Shaping a helical minibinder for an SRPBCC domain protein

The starting design is an 83-residue minibinder that meets its target, an SRPBCC domain-containing protein from Alphaproteobacteria, with its second helix, its third helix and the loop between them. Every structure here is a prediction, and every verdict on binding is drawn from those predictions without any measurement.

Target sequence: MTDIRKIENPFFVKVERDFDASVETVFDAWLDGKNVGNWLFATPDGIMKEVDVDPREGGRFIIGEQRGEEYARHVGRYHLIDKPKKIIFSYYYETGDEDELESNVVIEFKATEQGCSIILTHEMDDVYAEYEESAINGWTMIFDGLDAIL

Starting binder sequence: MSEEEERRREEEREIYRDFLDEAERIIELQFPGVSSPSERRQLLKELLRRFKEKFKKGGFDVYDPPFLWLAAKLVRRIFRFLR

Computed backbone of the complex, before any changes:
């Protein structure tokens, strides 16, 4: 495990979700470069244009979606891939290279009686504290998309 | 994409541009008295709060996921002023 990037003034959002698929299946979906762009950072009206995933510790990902006239380019890096228990990645929304506004995502997977449970913790700079509900809704939408492809 | 969705996106861009102009004026008026890194962060937080309120008054769902991404764009736009 590499050290996650420190955010000096952190703010945390936690989202939990159950899935009817095995822990291995759900875990692998986060790292599947062929299909991850169908749900991760995807929006209902967007057109996914870039999906470039190096699914290893220290590997980079790029997930870029055209949203009307705006191009939403998510650039990230995997810090931990502990199959099937835990993934840690960081990312930022690219229109610059400022890494102090980079966020960290910790995903914990647990087997359940019916499949798998995820606890996702998103660490952001606390300047975004007023946007907690937007962040929760964003991950909920992403999880709905993940559920639809499982 | 529906005609209604295209109209809403155009309205979104207009509100965003109007807010950038407003934010620049607020920074110019307040920045001489806002000199520490901590005070500059508080100004950024206030601008983000006002940004949310401006979109809410414009009839947008400020809890929708794209709104956080729009806020991130705003932060990078004005971040140079806070350095």
């Amino acid at each position: 495990m590499t050290d996650i990037r420190k955010i000096e003034n952190p703010f945390f959002v936690k989202v939990e979700r159950d899935f009817d698929a095995s822990v291995e299946t759900v875990f692998d979906a986060w790292l599947d470069g062929k299909n991850v762009g169908n749900w991760l950072f995807a929006t209902p009206d967007g057109i996914m244009k870039e999906v470039d995933v190096d699914p290893r510790e220290g590997g980079r990902f790029i997930i870029g979606e055209q949203r009307g006239e705006e191009y939403a380019r998510h650039v990230g890096r995997y810090h931990l891939i502990d199959k099937p228990k835990k993934i840690i990645f960081s990312y930022y929304y690219e229109t610059g290279d400022e890494d102090e506004l980079e966020s960290n995502v910790v995903i914990e997977f647990k087997a359940t009686e019916q499949g798998c449970s995820i606890i996702l913790t998103h660490e952001m700079d606390d300047v975004y504290a007023e946007y907690e509900e937007s962040a929760i809704n964003g991950w909920t939408m992403i999880f709905d998309g993940l559920d639809a492809i499982l | 994409m529906s005609e209604e969705e295209e109209r809403r996106r155009e309205e979104e861009r207009e509100i965003y541009r109007d807010f950038l102009d407003e934010a620049e004026r607020i920074i110019e008026l307040q920045f001489p008295g806002v000199s520490s890194p901590s005070e500059r962060r508080q100004l950024l937080k206030e601008l983000l709060r006002r940004f949310k309120e401006k979109f809410k008054k414009g009839g947008f769902d400020v809890y929708d996921p794209p709104f956080l991404w729009l806020a991130a764009k705003l932060v990078r736009r004005i971040f140079r002023f806070l350095r």

On the binder's second helix, Arg41, Lys45 and Lys52 pair with the target's Asp125, Asp126 and Glu130, while Leu44 and Leu48 cover target Val127. The binder's loop follows the target helix from Glu133 to Met141, and its third helix reaches target Arg67, Tyr93 and Leu101. Each mutant carries swaps in the binder and is compared with the template, the best design so far.

The first mutant, L48F with A71E, scores far below the template. Binder Leu48 and Ala71 both rest against target Tyr131, and the mutant has no reliable placement on the target. A larger ring and a new charge may each disturb this close, largely nonpolar fit, but their effects cannot be separated.

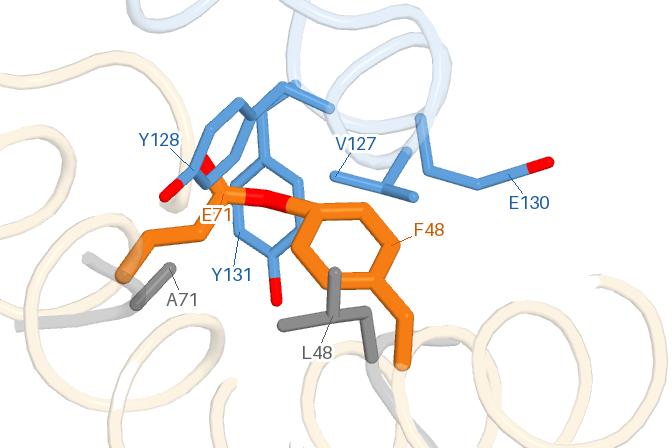
L48F and A71E laid onto the template's pose near target Val127 and Tyr131, with old side chains gray, new ones orange and target residues blue. Dashes in these pictures mark polar contacts in a single prediction; the discussion ignores those that don't recur across predictions.

Combining L48W with R76N is predicted to be very harmful. The binding pose becomes uncertain. Tryptophan may be too bulky for Leu48's place beside target Val127 and Tyr131, and asparagine may be too short to keep Arg76's hydrogen bond to target Thr95.

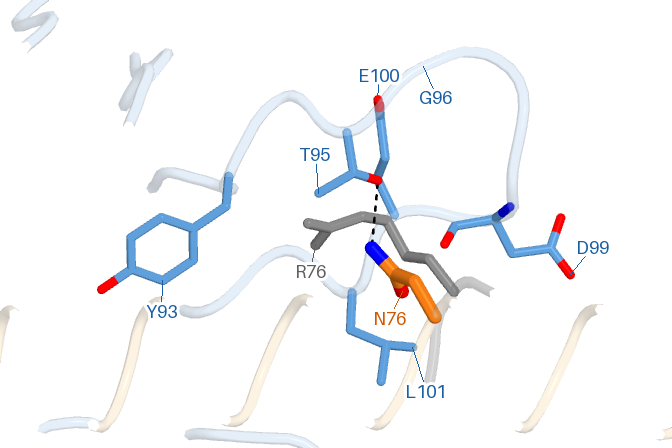
R76N beside target Tyr93, Thr95 and Gly96.

R41W with F67L is predicted to weaken binding greatly. In the template, binder Arg41 forms salt bridges with target Asp125 and Asp126, and binder Phe67 touches target Tyr131. The swaps remove a positive charge from the first site and an aromatic ring from the second. Either could explain why the mutant finds no dependable pose.

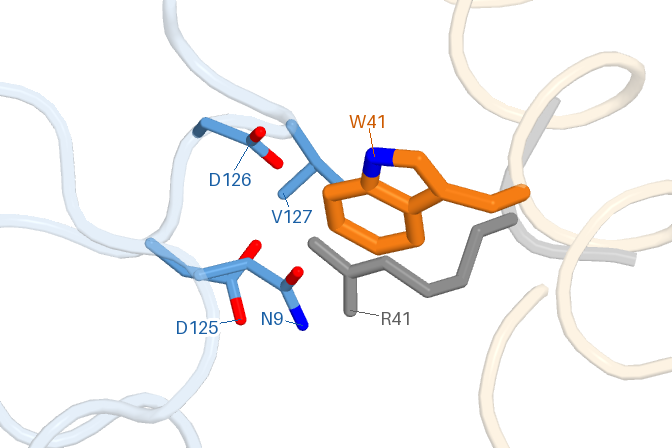
R41W laid onto the template's pose near target Asn9, Asp125 and Asp126.

The pair F67V and W69D also scores far below the template. It gives up both Phe67's ring and that of Trp69, which lies against target Thr43, Arg67 and Tyr93. With the resulting complex poorly defined, neither swap can be singled out.

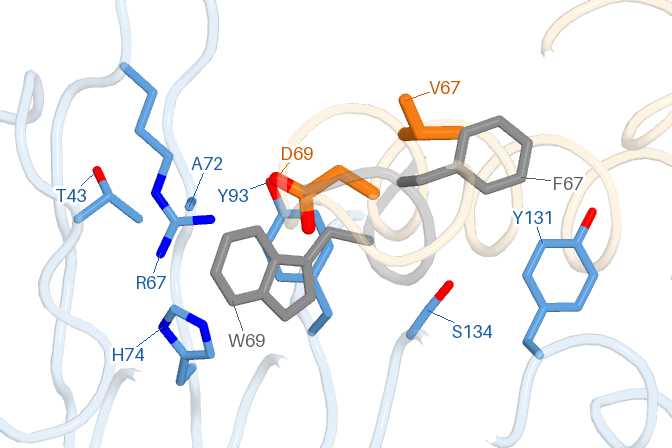
F67V and W69D laid onto the template's pose near target Arg67, Tyr93 and Tyr131.

On its own, W69H is predicted to be harmless, scoring about level with the template. Histidine keeps the contact with target Tyr93 and touches target Ala72 in place of Thr43 and Arg67. Elsewhere, binder Arg13 gains a salt bridge to target Glu69, while binder Val62 loses a backbone hydrogen bond. Position 69 apparently does not need tryptophan's full bulk, though the template stays unchanged.

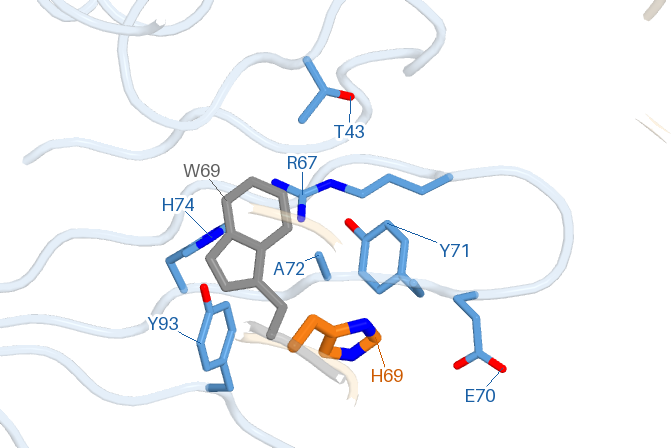
W69H among target Arg67, Ala72 and Tyr93.

W69E together with R76G is computed to be strongly unfavorable. No trustworthy pose emerges. Glutamate puts a flexible acid where the tryptophan ring lay, while glycine removes the side chain that reached target Thr95 and tends to loosen a helix. The blame could lie with either.

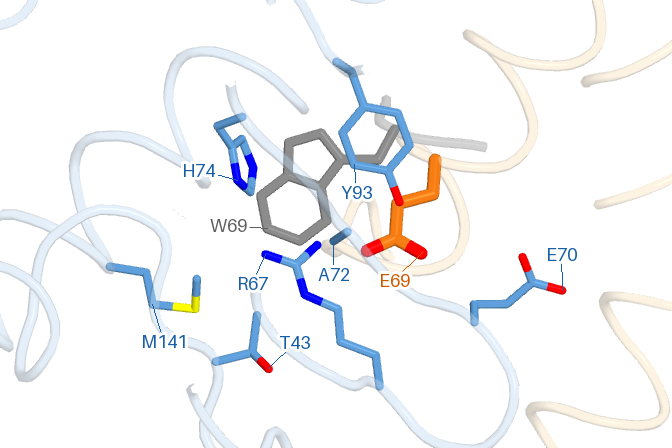
W69E laid onto the template's pose near target Thr43, Arg67 and Tyr93.

The swap E5D scores about the same as the template and is not kept. Glu5, on the binder's first helix, sits near the like charge of target Asp45, and the shorter aspartate makes no lasting contact. That possible repulsion seems to matter little.

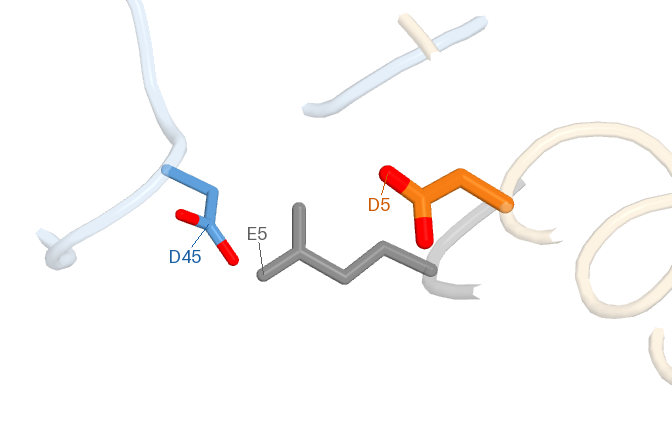
E5D near target Asp45.

A mutant with K45L and R76I is predicted to weaken binding sharply. Binder Lys45 forms a salt bridge with target Asp126, and binder Arg76 hydrogen-bonds to target Thr95. Nonpolar side chains can make neither interaction, which plausibly explains why the mutant cannot be placed with confidence.

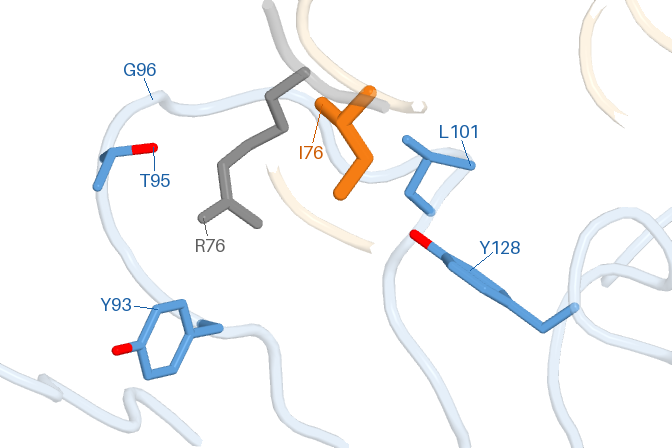
R76I laid onto the template's pose near target Thr95, Gly96 and Leu101.

Y63A with F79R scores far above the template. Alanine keeps both the contact with target Glu133 and the backbone hydrogen bond to target Asn137, so the tyrosine ring appears dispensable. On the binder's third helix, Phe79 only grazed target Leu101, whereas Arg79 forms a salt bridge with target Glu100. The binder's loop also rearranges its backbone hydrogen bonds to target Ser134. An arginine facing an acidic stretch is an attractive explanation, although neither swap is tested alone. This mutant becomes the template.

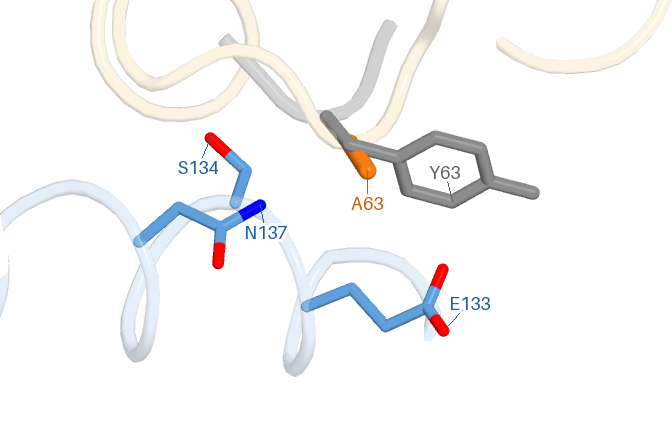
Y63A beside target Glu133, Ser134 and Asn137.

Adding K52L and A71F is computed to be highly unfavorable. Leucine still touches target Glu130 but loses Lys52's salt bridge and hydrogen bonds. Phenylalanine meets target Tyr128 and Tyr131, as Ala71 did, yet the binder shifts and its Leu48 comes away from Tyr131. The lost polar anchor, the added bulk or both may displace it.

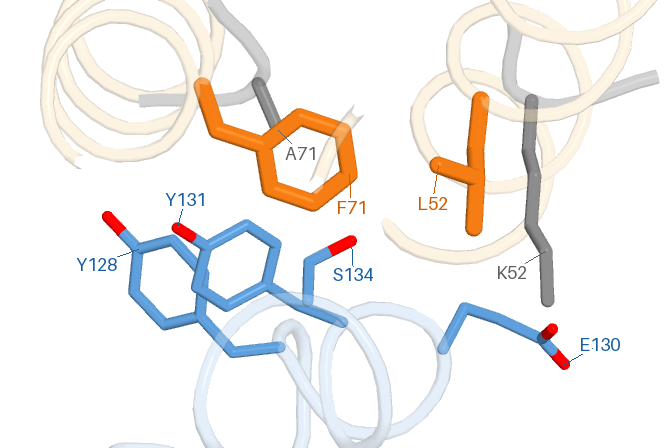
K52L and A71F around target Tyr128, Glu130 and Tyr131.

E5A is predicted to be neutral, and the template stands. Neither glutamate nor alanine holds a persistent target contact here. A few contacts with target Tyr128 and Tyr131 lapse elsewhere without evident cost. As with E5D, position 5 seems to contribute little.

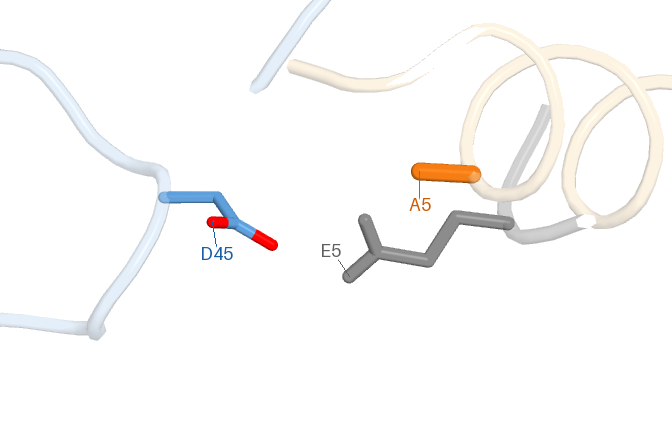
E5A near target Asp45.

The mutant carrying R41L and K52S falls far below the template in predicted binding. Leu41 merely brushes target Val127, and Ser52 scarcely reaches target Glu130. The salt bridges to target Asp125, Asp126 and Glu130 are gone and the pose moves, suggesting that this acidic loop needs polar partners long enough to engage it.

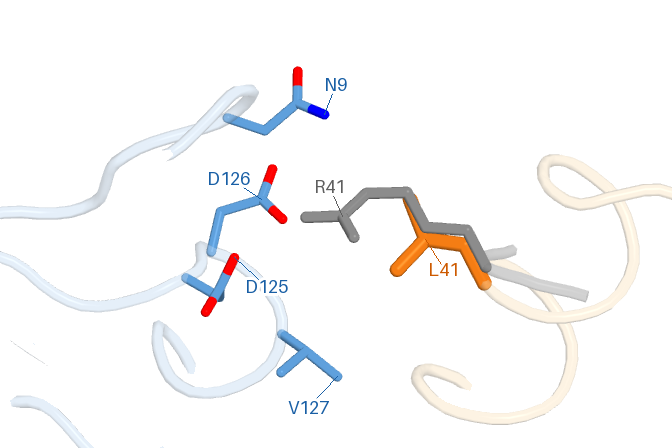
R41L near target Asp125, Asp126 and Val127.

R9Q with P65A is predicted to be helpful. Glutamine gives up binder Arg9's salt bridge to target Asp45. Alanine retains the backbone hydrogen bond to target Ser134 but drops Pro65's contacts with target Asn137 and Gly138. Meanwhile, binder Val62 gains contact with target Tyr131, binder Pro66 with target Met141, and binder Phe67 with target Phe41. Removing a rigid proline may let the loop settle better, though the gain belongs to the pair. Both swaps enter the template.

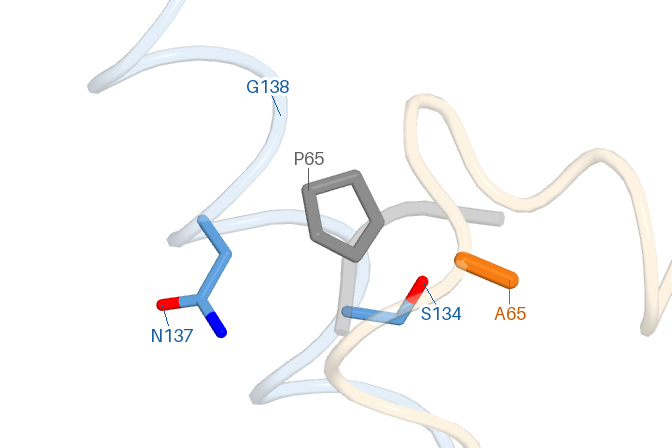
P65A beside target Ser134, Asn137 and Gly138.

Introducing L48H and F67L is predicted to be severely harmful. Binder Phe67 now nestles among target residues that include Phe41, Gly138, Met141 and Ile142, a largely nonpolar pocket that leucine would probably fill less well. Histidine brings polarity to Leu48's site against target Val127 and Tyr131. Together they leave the binder without a well-defined pose.

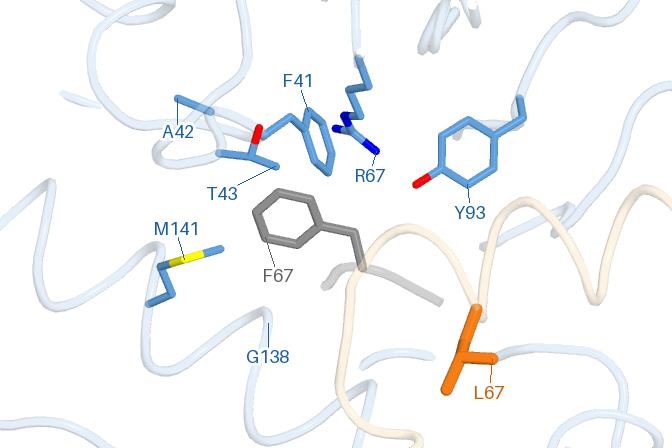
F67L laid onto the template's pose among target Phe41, Thr43, Gly138 and Met141.

L74D with R83K scores far below the template. Binder Leu74 has only a glancing contact with target Tyr131, and lysine retains the charge that Arg83 uses to pair with target Glu98. These contacts do not readily explain why the pose becomes unreliable. Aspartate might destabilize the binder's own third helix, but that is conjecture.

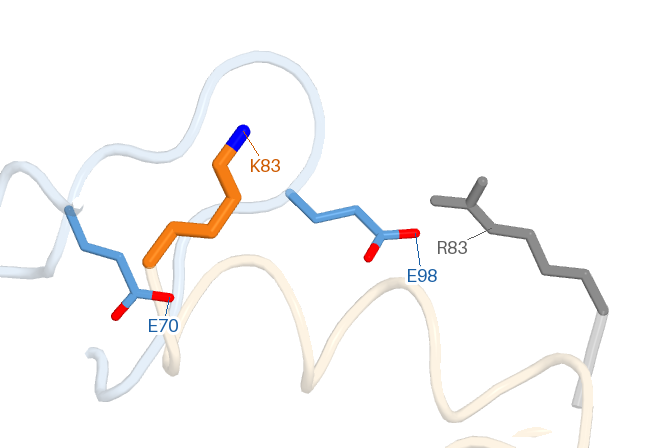
R83K laid onto the template's pose near target Glu70 and Glu98.

W69D, this time alone, is predicted to strengthen binding. Tryptophan lay across target Arg67, Glu70, Tyr71, Ala72 and Tyr93. Aspartate still touches Tyr93, but forms a salt bridge with target Arg67 and a hydrogen bond with target His74. Specific polar bonds seem to serve better here than broad contact, and the swap joins the template. Its earlier poor showing alongside F67V casts suspicion on the valine, although the template has also changed since then.

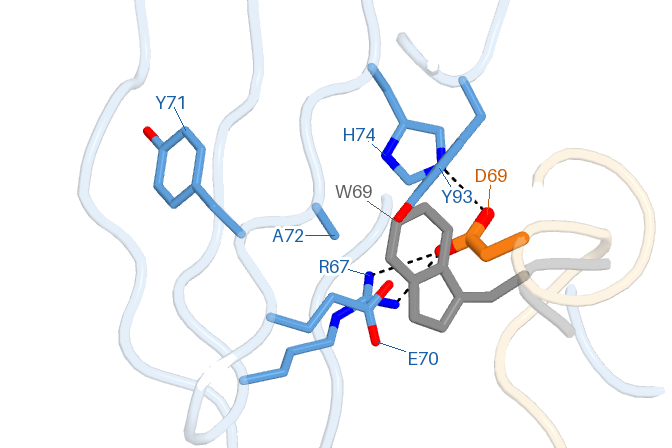
W69D among target Arg67, His74 and Tyr93.

R41H with A72Q is computed to make little difference. Histidine hydrogen-bonds to target Asp125 and Asp126 in place of arginine's salt bridges. Glutamine keeps binder Ala72's contact with target Tyr93 and adds one with target Tyr128, while binder Leu68 loses some packing. Hydrogen bonding may suffice at position 41, unless the glutamine offsets a loss. Neither swap is carried forward.

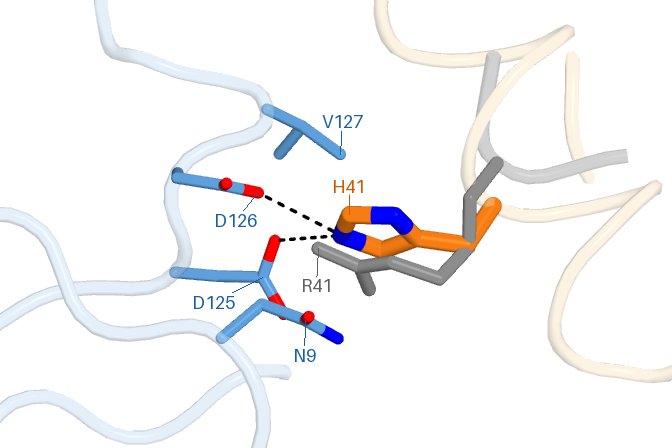
R41H beside target Asn9, Asp125 and Asp126.

The best design therefore carries R9Q, Y63A, P65A, W69D and F79R. It scores far above the start, and its interface is predicted with confidence.

Final binder sequence: MSEEEERRQEEEREIYRDFLDEAERIIELQFPGVSSPSERRQLLKELLRRFKEKFKKGGFDVADAPFLDLAAKLVRRIRRFLR

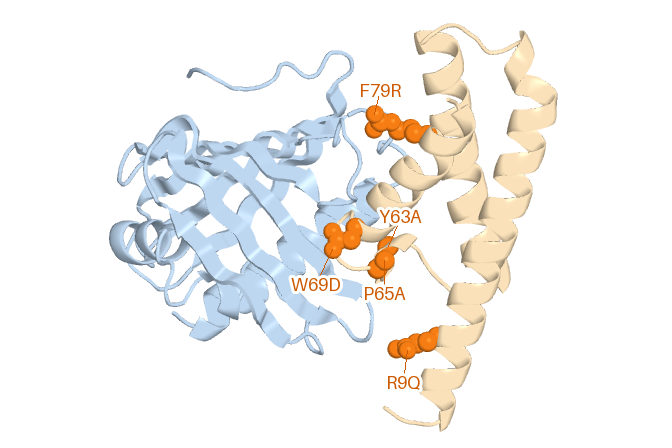
The final complex, with the target pale blue, the binder pale orange and side chains that differ from the start as orange spheres.

Against this target, the predictions favor a nonpolar center flanked by polar partners for acidic loops. At the center, the binder keeps Leu44 and Leu48 against target Val127, a small Ala71 against target Tyr128 and Tyr131, and an aromatic Phe67 among target Phe41, Met141 and Ile142. Binder Leu68 and Val75 extend this packing. On one flank, binder Arg41, Lys45 and Lys52 meet target Asp125, Asp126 and Glu130, with histidine apparently tolerated at 41. On the other, binder Arg76 lies along target Thr95 to Asp97, while binder Arg79 and Arg83 end up paired with target Asp97, and Arg79 also with target Asp99.

Aspartate at binder position 69, facing target Arg67 and His74, is the only gain traced to a single swap. Alanine suits loop positions 63 and 65, where the backbone does the hydrogen bonding, and position 5 is forgiving. The predictions disfavor replacing Leu48 with a ring, enlarging or charging Ala71, shrinking Phe67, putting an acid at 74, and trading the basic residues at 41, 45, 52 and 76 for nonpolar or short ones. These warnings all come from double mutants, so each is less certain for any one position.